The target is a thioesterase from Alcaligenaceae, possibly a single domain: MSNHDIPSGFRLLNRNSPFSDLTGPYFEQVDENGKHTVLGIRLTHEHLNKIGVAHGGTMMTIADNAFGDAILAHYDHPVAFVTVTLNSEFMSPAKAGDWVEARVKIHRAGKRMIFASCALTVEGKNVFNASGVFSLIEKRQA

The starting antibody Fv, with each chain numbered sequentially: VH: QVQLVQSGAEVKKPGASVKVSCKASGYTFQLHEIHWVRQAPGQGLEWMGYILALNNRIKYNEKFKGKATMTSDTSASTAYMELSSLRSDDTAVYYCARLAISSPSFAYWGQGTTVTVSS VL: DIVMTQSPSTLSASVGDRVTITCKASQSIYIWLAWYQQKPGKAPKLLISDISKLQSGVPSRFSGSGSGTEFTLTISSLQPDDFATYFCQQSLSSPWTFGQGTKLEIK

All structures and binding outcomes here come from computed predictions, not measurements.

## Candidate 1

Heavy P104 and light W96 both rest against target H45. If we introduce heavy P104A with light W96E, should we expect the binder to improve?

Result: No, expect a decline, so the starting design remains the baseline. Heavy A104 still meets H45, but light E96 makes no lasting contact. Heavy E33 also loses its hydrogen bond to H45, and light W32 its packing on target G52. Losing the large ring is a plausible cause, though neither replacement is tested alone.

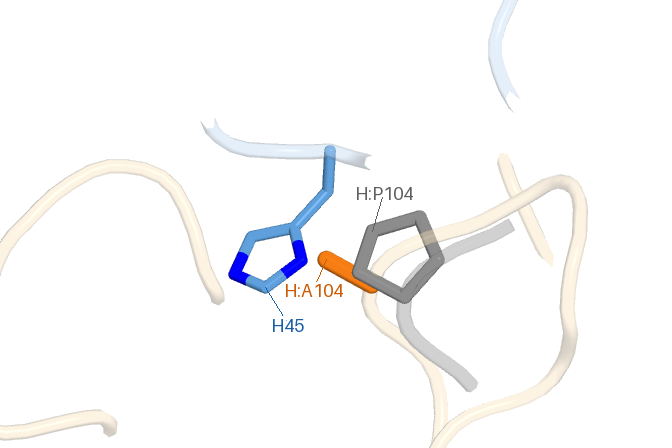
Heavy P104A beside target H45, with the old side chain gray, the new one orange and the target blue. Dashes in these pictures mark polar contacts in a single prediction; the text counts only contacts that most of the models share.

## Candidate 2

Heavy N55 grazes target D21, heavy S102 grazes target A96 and G97, and heavy I101 packs against G97, sharing a backbone hydrogen bond. Is heavy N55Y/I101L/S102R predicted to weaken or strengthen the binder's grip?

Result: It strengthens the predicted grip and becomes the baseline. Heavy Y55 lies against target D21 and P25. Heavy R102 packs on A96 and G97, hydrogen-bonds to the A96 backbone and forms a salt bridge with target D98. Heavy L101 keeps the packing but not the backbone bond. Elsewhere, heavy R57 gains a hydrogen bond to the D21 backbone, and light I31 leaves target G52. The added ring and charge pair probably help, but their shares are unknown.

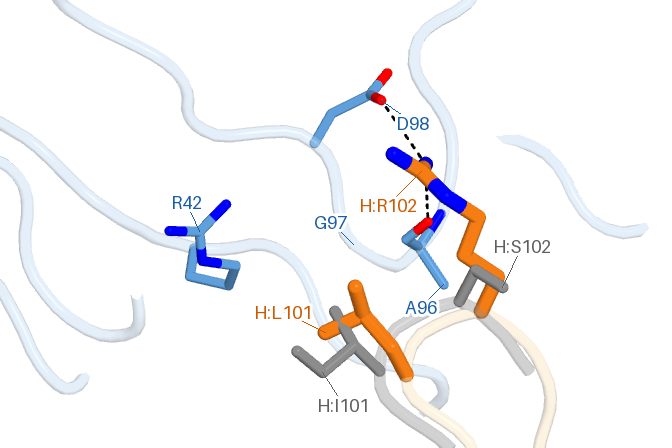
Heavy I101L/S102R with target R42, A96, G97 and D98.

## Candidate 3

Heavy Y27 brushes target D5, and heavy L101 sits against target G97. Heavy R57 bonds to the backbone of target D21 and forms a salt bridge with target E46. Is heavy Y27A/R57H/L101F likely to be favourable or unfavourable for binding?

Result: Strongly unfavourable in the prediction, and the baseline stays. No reliable bound arrangement emerges, so new contacts cannot be read. A shorter, mostly neutral histidine would struggle to keep the salt bridge, though the other replacements may matter too.

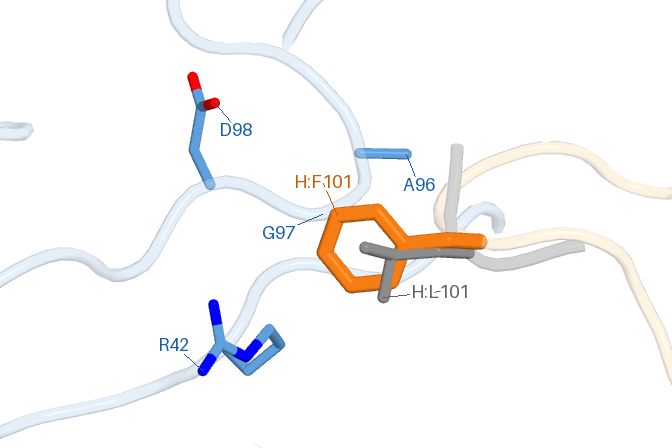
Heavy L101F, laid onto the baseline's pose, with target R42, A96, G97 and D98.

## Candidate 4

Heavy Y27 lightly touches target D5, heavy E33 lies near the like-charged target E46, and heavy P104 meets target H45. Assume heavy Y27D/E33D/P104N is introduced. Is binding predicted to drop?

Result: Yes, it is predicted to drop sharply, and the baseline is kept. The antibody cannot be placed with confidence. An added negative charge near D5 and the loss of proline's loop rigidity are possible causes.

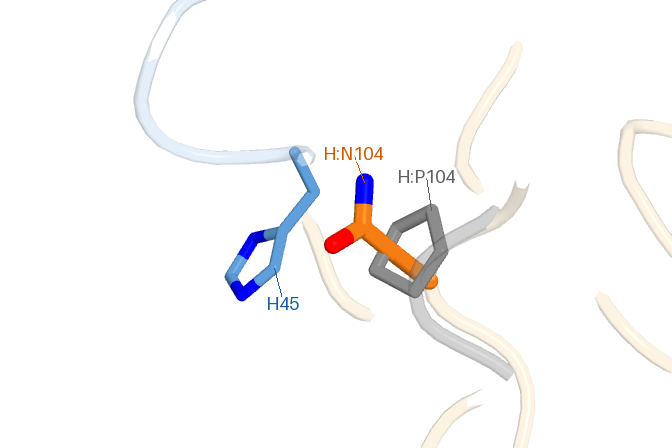
Heavy P104N, overlaid on the baseline's pose, beside target H45.

## Candidate 5

Light I31 contacts target I51. Light W32 covers target L48, K50 and G52 and hydrogen-bonds to the K50 backbone. Relative to the baseline, would light I31Y/W32Y be expected to raise or lower binding?

Result: Lower it, most likely, so neither replacement is kept. Light Y31 only skims I51. Light Y32 packs on K50 and G52 and bonds to the backbones of target N49 and G52, but misses L48. Heavy E33 gains packing on target H45. The new contacts apparently fail to repay the lost hydrophobic packing.

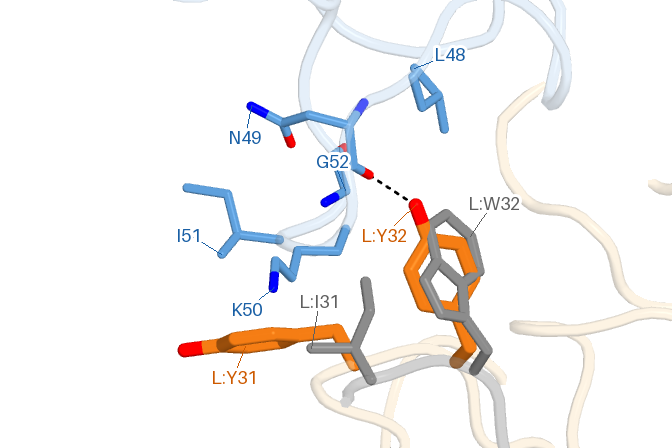
Light I31Y/W32Y against target L48 through G52.

## Candidate 6

Heavy Y27 grazes target D5, heavy L31 nestles against target I6 and F27, and light W96 rests on target H45. If we introduce heavy Y27S/L31F with light W96Q, should we expect improvement?

Result: No, expect a steep decline. The baseline stands, and the modelled complex is too uncertain to show contacts. Both candidates that remove light W96 fare badly, which suggests that its ring matters, although each carries other changes.

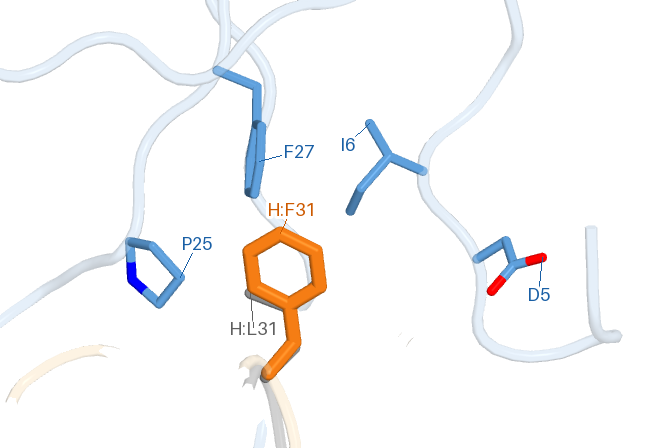
Heavy L31F with target D5, I6, P25 and F27.

## Candidate 7

Heavy H32 hydrogen-bonds to target D5, heavy L99 touches target H45, and heavy R102 engages target A96, G97 and D98. Does heavy H32K/L99Q/R102P weaken or strengthen the modelled grip?

Result: It greatly weakens the modelled grip and is set aside. There is no dependable pose to inspect. Proline cannot reproduce arginine's salt bridge and may distort the loop, but the blame cannot be assigned to one replacement.

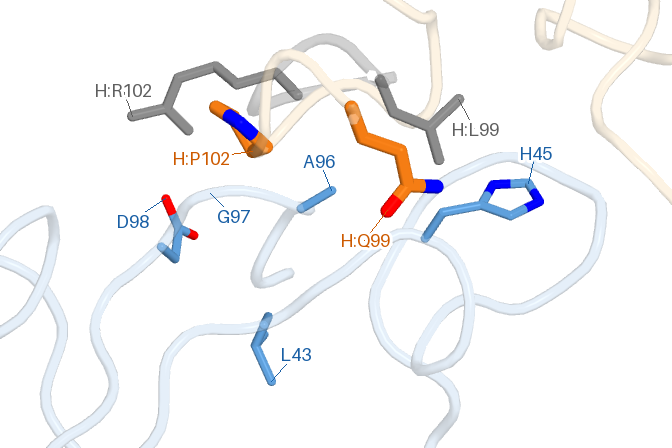
Heavy L99Q/R102P with target L43, H45, A96, G97 and D98.

## Candidate 8

Heavy P104 leans on target H45, while light L92 scarcely reaches target K50. Is heavy P104A with light L92F predicted to be favourable or unfavourable?

Result: Favourable, by prediction, and both enter the baseline. Heavy A104 keeps the H45 contact, and light F92 packs against K50. Light W32 gives up its own packing on K50, while light I31 regains target G52. The phenyl ring may suit the hydrocarbon stretch of the lysine, though alanine could also contribute. Its acceptance here points to light W96E as the likelier problem in candidate 1.

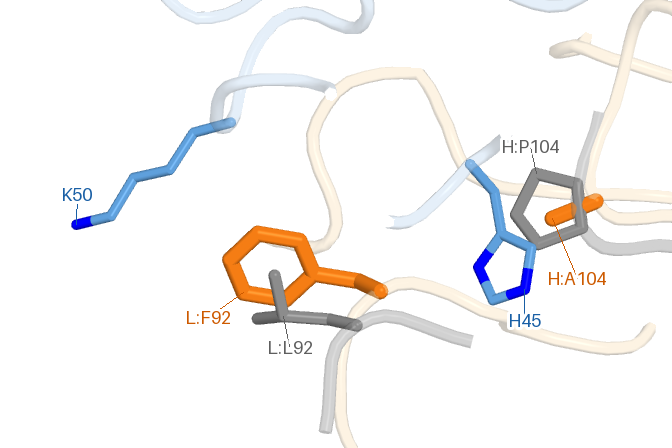
Heavy P104A and light L92F with target H45 and K50.

## Candidate 9

Light Y30 lies against target K50. Assume light Y30L is introduced. Is binding predicted to drop?

Result: Yes, a large drop is predicted, so the baseline keeps tyrosine. Light L30 still touches K50, light W32 resumes packing there, and light I31 loses target G52. A flat ring may fit better than a branched chain, but these small shifts do not explain the size of the loss.

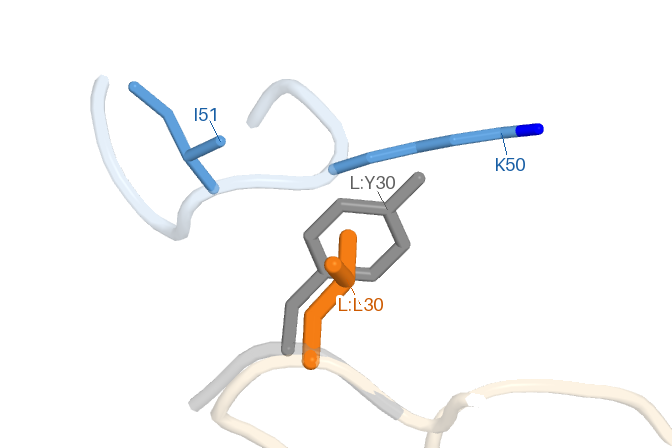
Light Y30L beside target K50 and I51.

## Candidate 10

Heavy L52 has no consistent contact with the target. Relative to the baseline, would heavy L52R be expected to raise or lower binding?

Result: Raise it, most likely, and the replacement joins the baseline. Heavy R52 just reaches target D21, G24 and P25. A long, positive side chain near the acidic D21 may provide some attraction, but no salt bridge appears, and such faint contacts leave the reason uncertain.

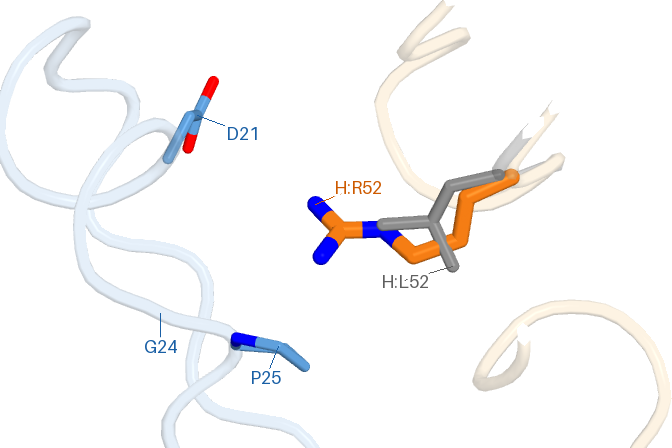
Heavy L52R with target D21, G24 and P25.

## Candidate 11

Heavy L31 packs against target I6 and F27, heavy L54 against target L12 and P25, and heavy L99 against target H45. If we introduce heavy L31M/L54Y/L99K, should we expect a better binder?

Result: No, expect a much worse one, with no trustworthy bound structure. The baseline is unchanged. Reshaping two hydrophobic contacts while placing a charge beside H45 may disrupt the fit, but the effects cannot be separated.

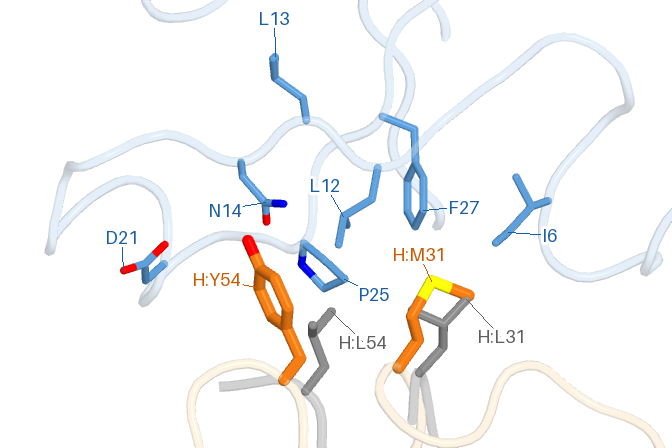
Heavy L31M/L54Y with target residues including I6, L12, P25 and F27.

## Candidate 12

In the baseline, light Y30 still rests on target K50. Is light Y30Q expected to weaken or strengthen the grip?

Result: It weakens the predicted grip and is not kept. Light Q30 also packs on K50, so the contacts alone do not explain the decline. Since both leucine and glutamine fall short, the position seems to prefer tyrosine's broad aromatic side chain.

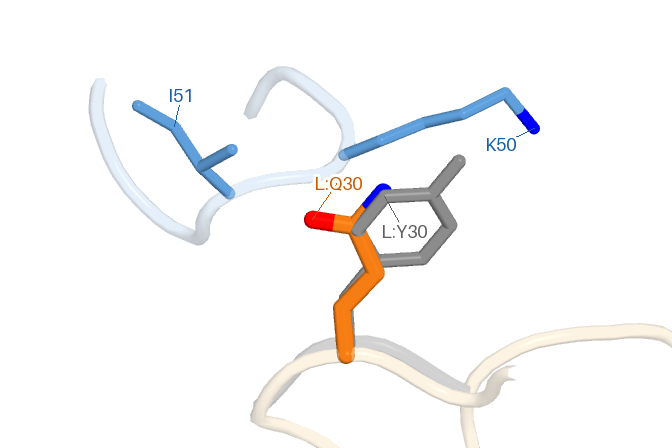
Light Y30Q beside target K50 and I51.

## Candidate 13

Heavy Y55 spans target D21 and P25. Is heavy Y55K likely to be favourable or unfavourable for binding?

Result: Unfavourable, as computed, so tyrosine stays. Heavy K55 packs on D21, forms a salt bridge with it and hydrogen-bonds to target N14, but loses P25. Heavy E33 also stops packing on target H45. Polar contacts must compete with water, so they may be worth less here than a ring lying on proline.

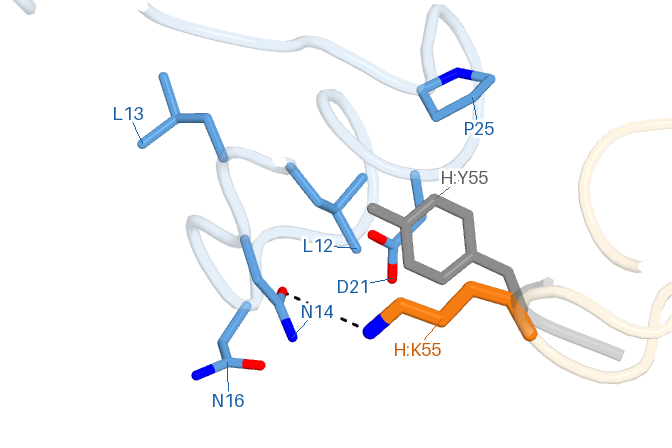
Heavy Y55K with target residues including N14, D21 and P25.

## Candidate 14

Light W32 packs against target L48 and hydrogen-bonds to the backbone of target K50. Assume light W32S is introduced. Is binding predicted to drop?

Result: Yes, it is predicted to drop, and the baseline holds. Light S32 makes no stable contact, probably because it is too short. The tyrosine in candidate 5 also misses L48, consistent with a need for tryptophan's reach.

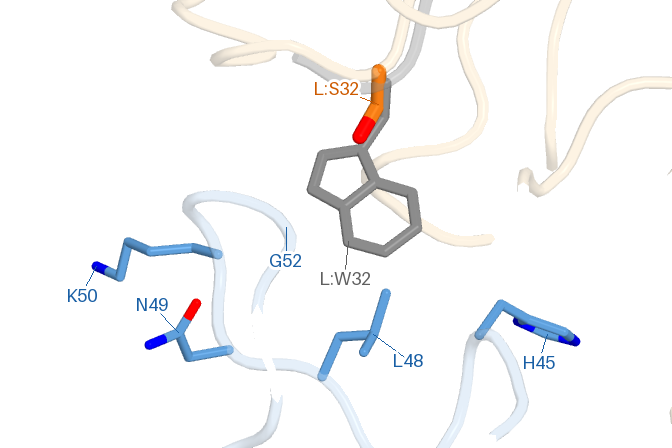
Light W32S with target H45, L48, N49, K50 and G52.

## Candidate 15

Heavy Y55 covers target D21 and P25, while heavy R102 contacts target A96 and G97 and pairs with target D98. Would heavy Y55N/R102S, restoring the starting residues, be expected to raise or lower binding relative to the baseline?

Result: Lower it, most likely, and the baseline is retained. Heavy N55 touches D21 but not P25, and heavy S102 merely brushes A96 and G97, without the hydrogen bond or salt bridge. Because heavy L101 remains, this supports the value of Y55 and R102 as a pair, without separating them.

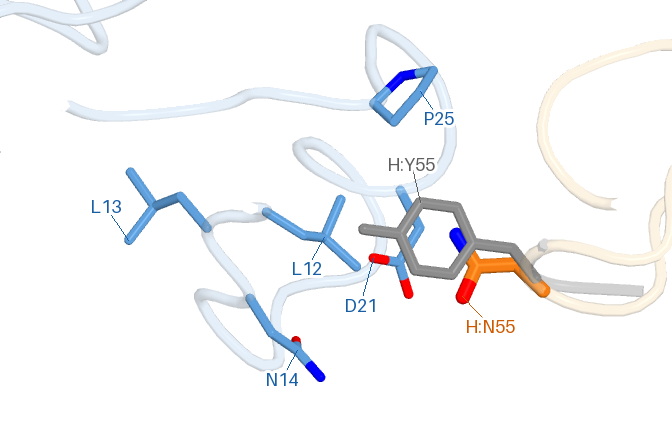
Heavy Y55N with target L12, L13, N14, D21 and P25.

## What the predictions favour

The best design carries heavy L52R/N55Y/I101L/S102R/P104A and light L92F. It is predicted to bind far better than the start, with a confidently modelled interface.

Its sequence is: VH: QVQLVQSGAEVKKPGASVKVSCKASGYTFQLHEIHWVRQAPGQGLEWMGYIRALYNRIKYNEKFKGKATMTSDTSASTAYMELSSLRSDDTAVYYCARLALRSASFAYWGQGTTVTVSS VL: DIVMTQSPSTLSASVGDRVTITCKASQSIYIWLAWYQQKPGKAPKLLISDISKLQSGVPSRFSGSGSGTEFTLTISSLQPDDFATYFCQQSFSSPWTFGQGTKLEIK

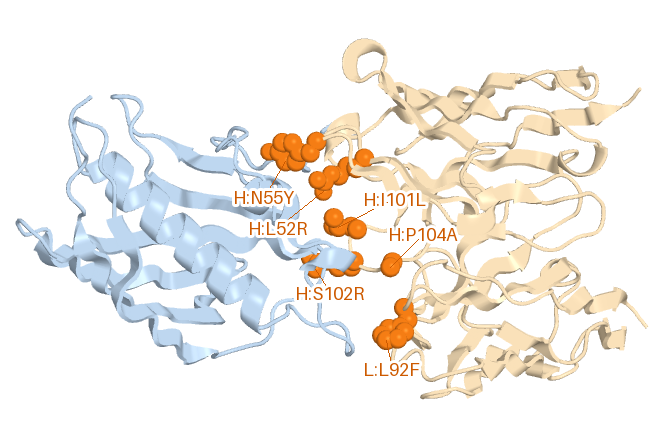
The whole final complex, with the target pale blue, the binder pale orange and side chains that differ from the start as orange spheres.

The predictions favour aromatic side chains around target L48 and K50. Single replacements support light Y30 and W32, while light F92 is supported only together with heavy P104A. A ring also appears best at heavy 55, where tyrosine covers target D21 and P25.

Arginine seems to suit the acidic patches: heavy R52 near target D21, heavy R57 with target E46 and heavy R102 with target D98. Only R52 is tested alone.

Target H45 is surrounded by heavy E33, L99 and A104 and light W96. Heavy L31 and L54 supply hydrophobic packing, heavy T28 and H32 hydrogen-bond to target D5, and heavy Y50 does so to target E46. These are sensible to preserve, although their individual worth is unresolved.

The predictions argue against trading interface rings for smaller or polar side chains, even when a new salt bridge results. More tentatively, they discourage polar or charged replacements at heavy 99, heavy 104 and light 96, since every combination containing one is predicted to bind less well.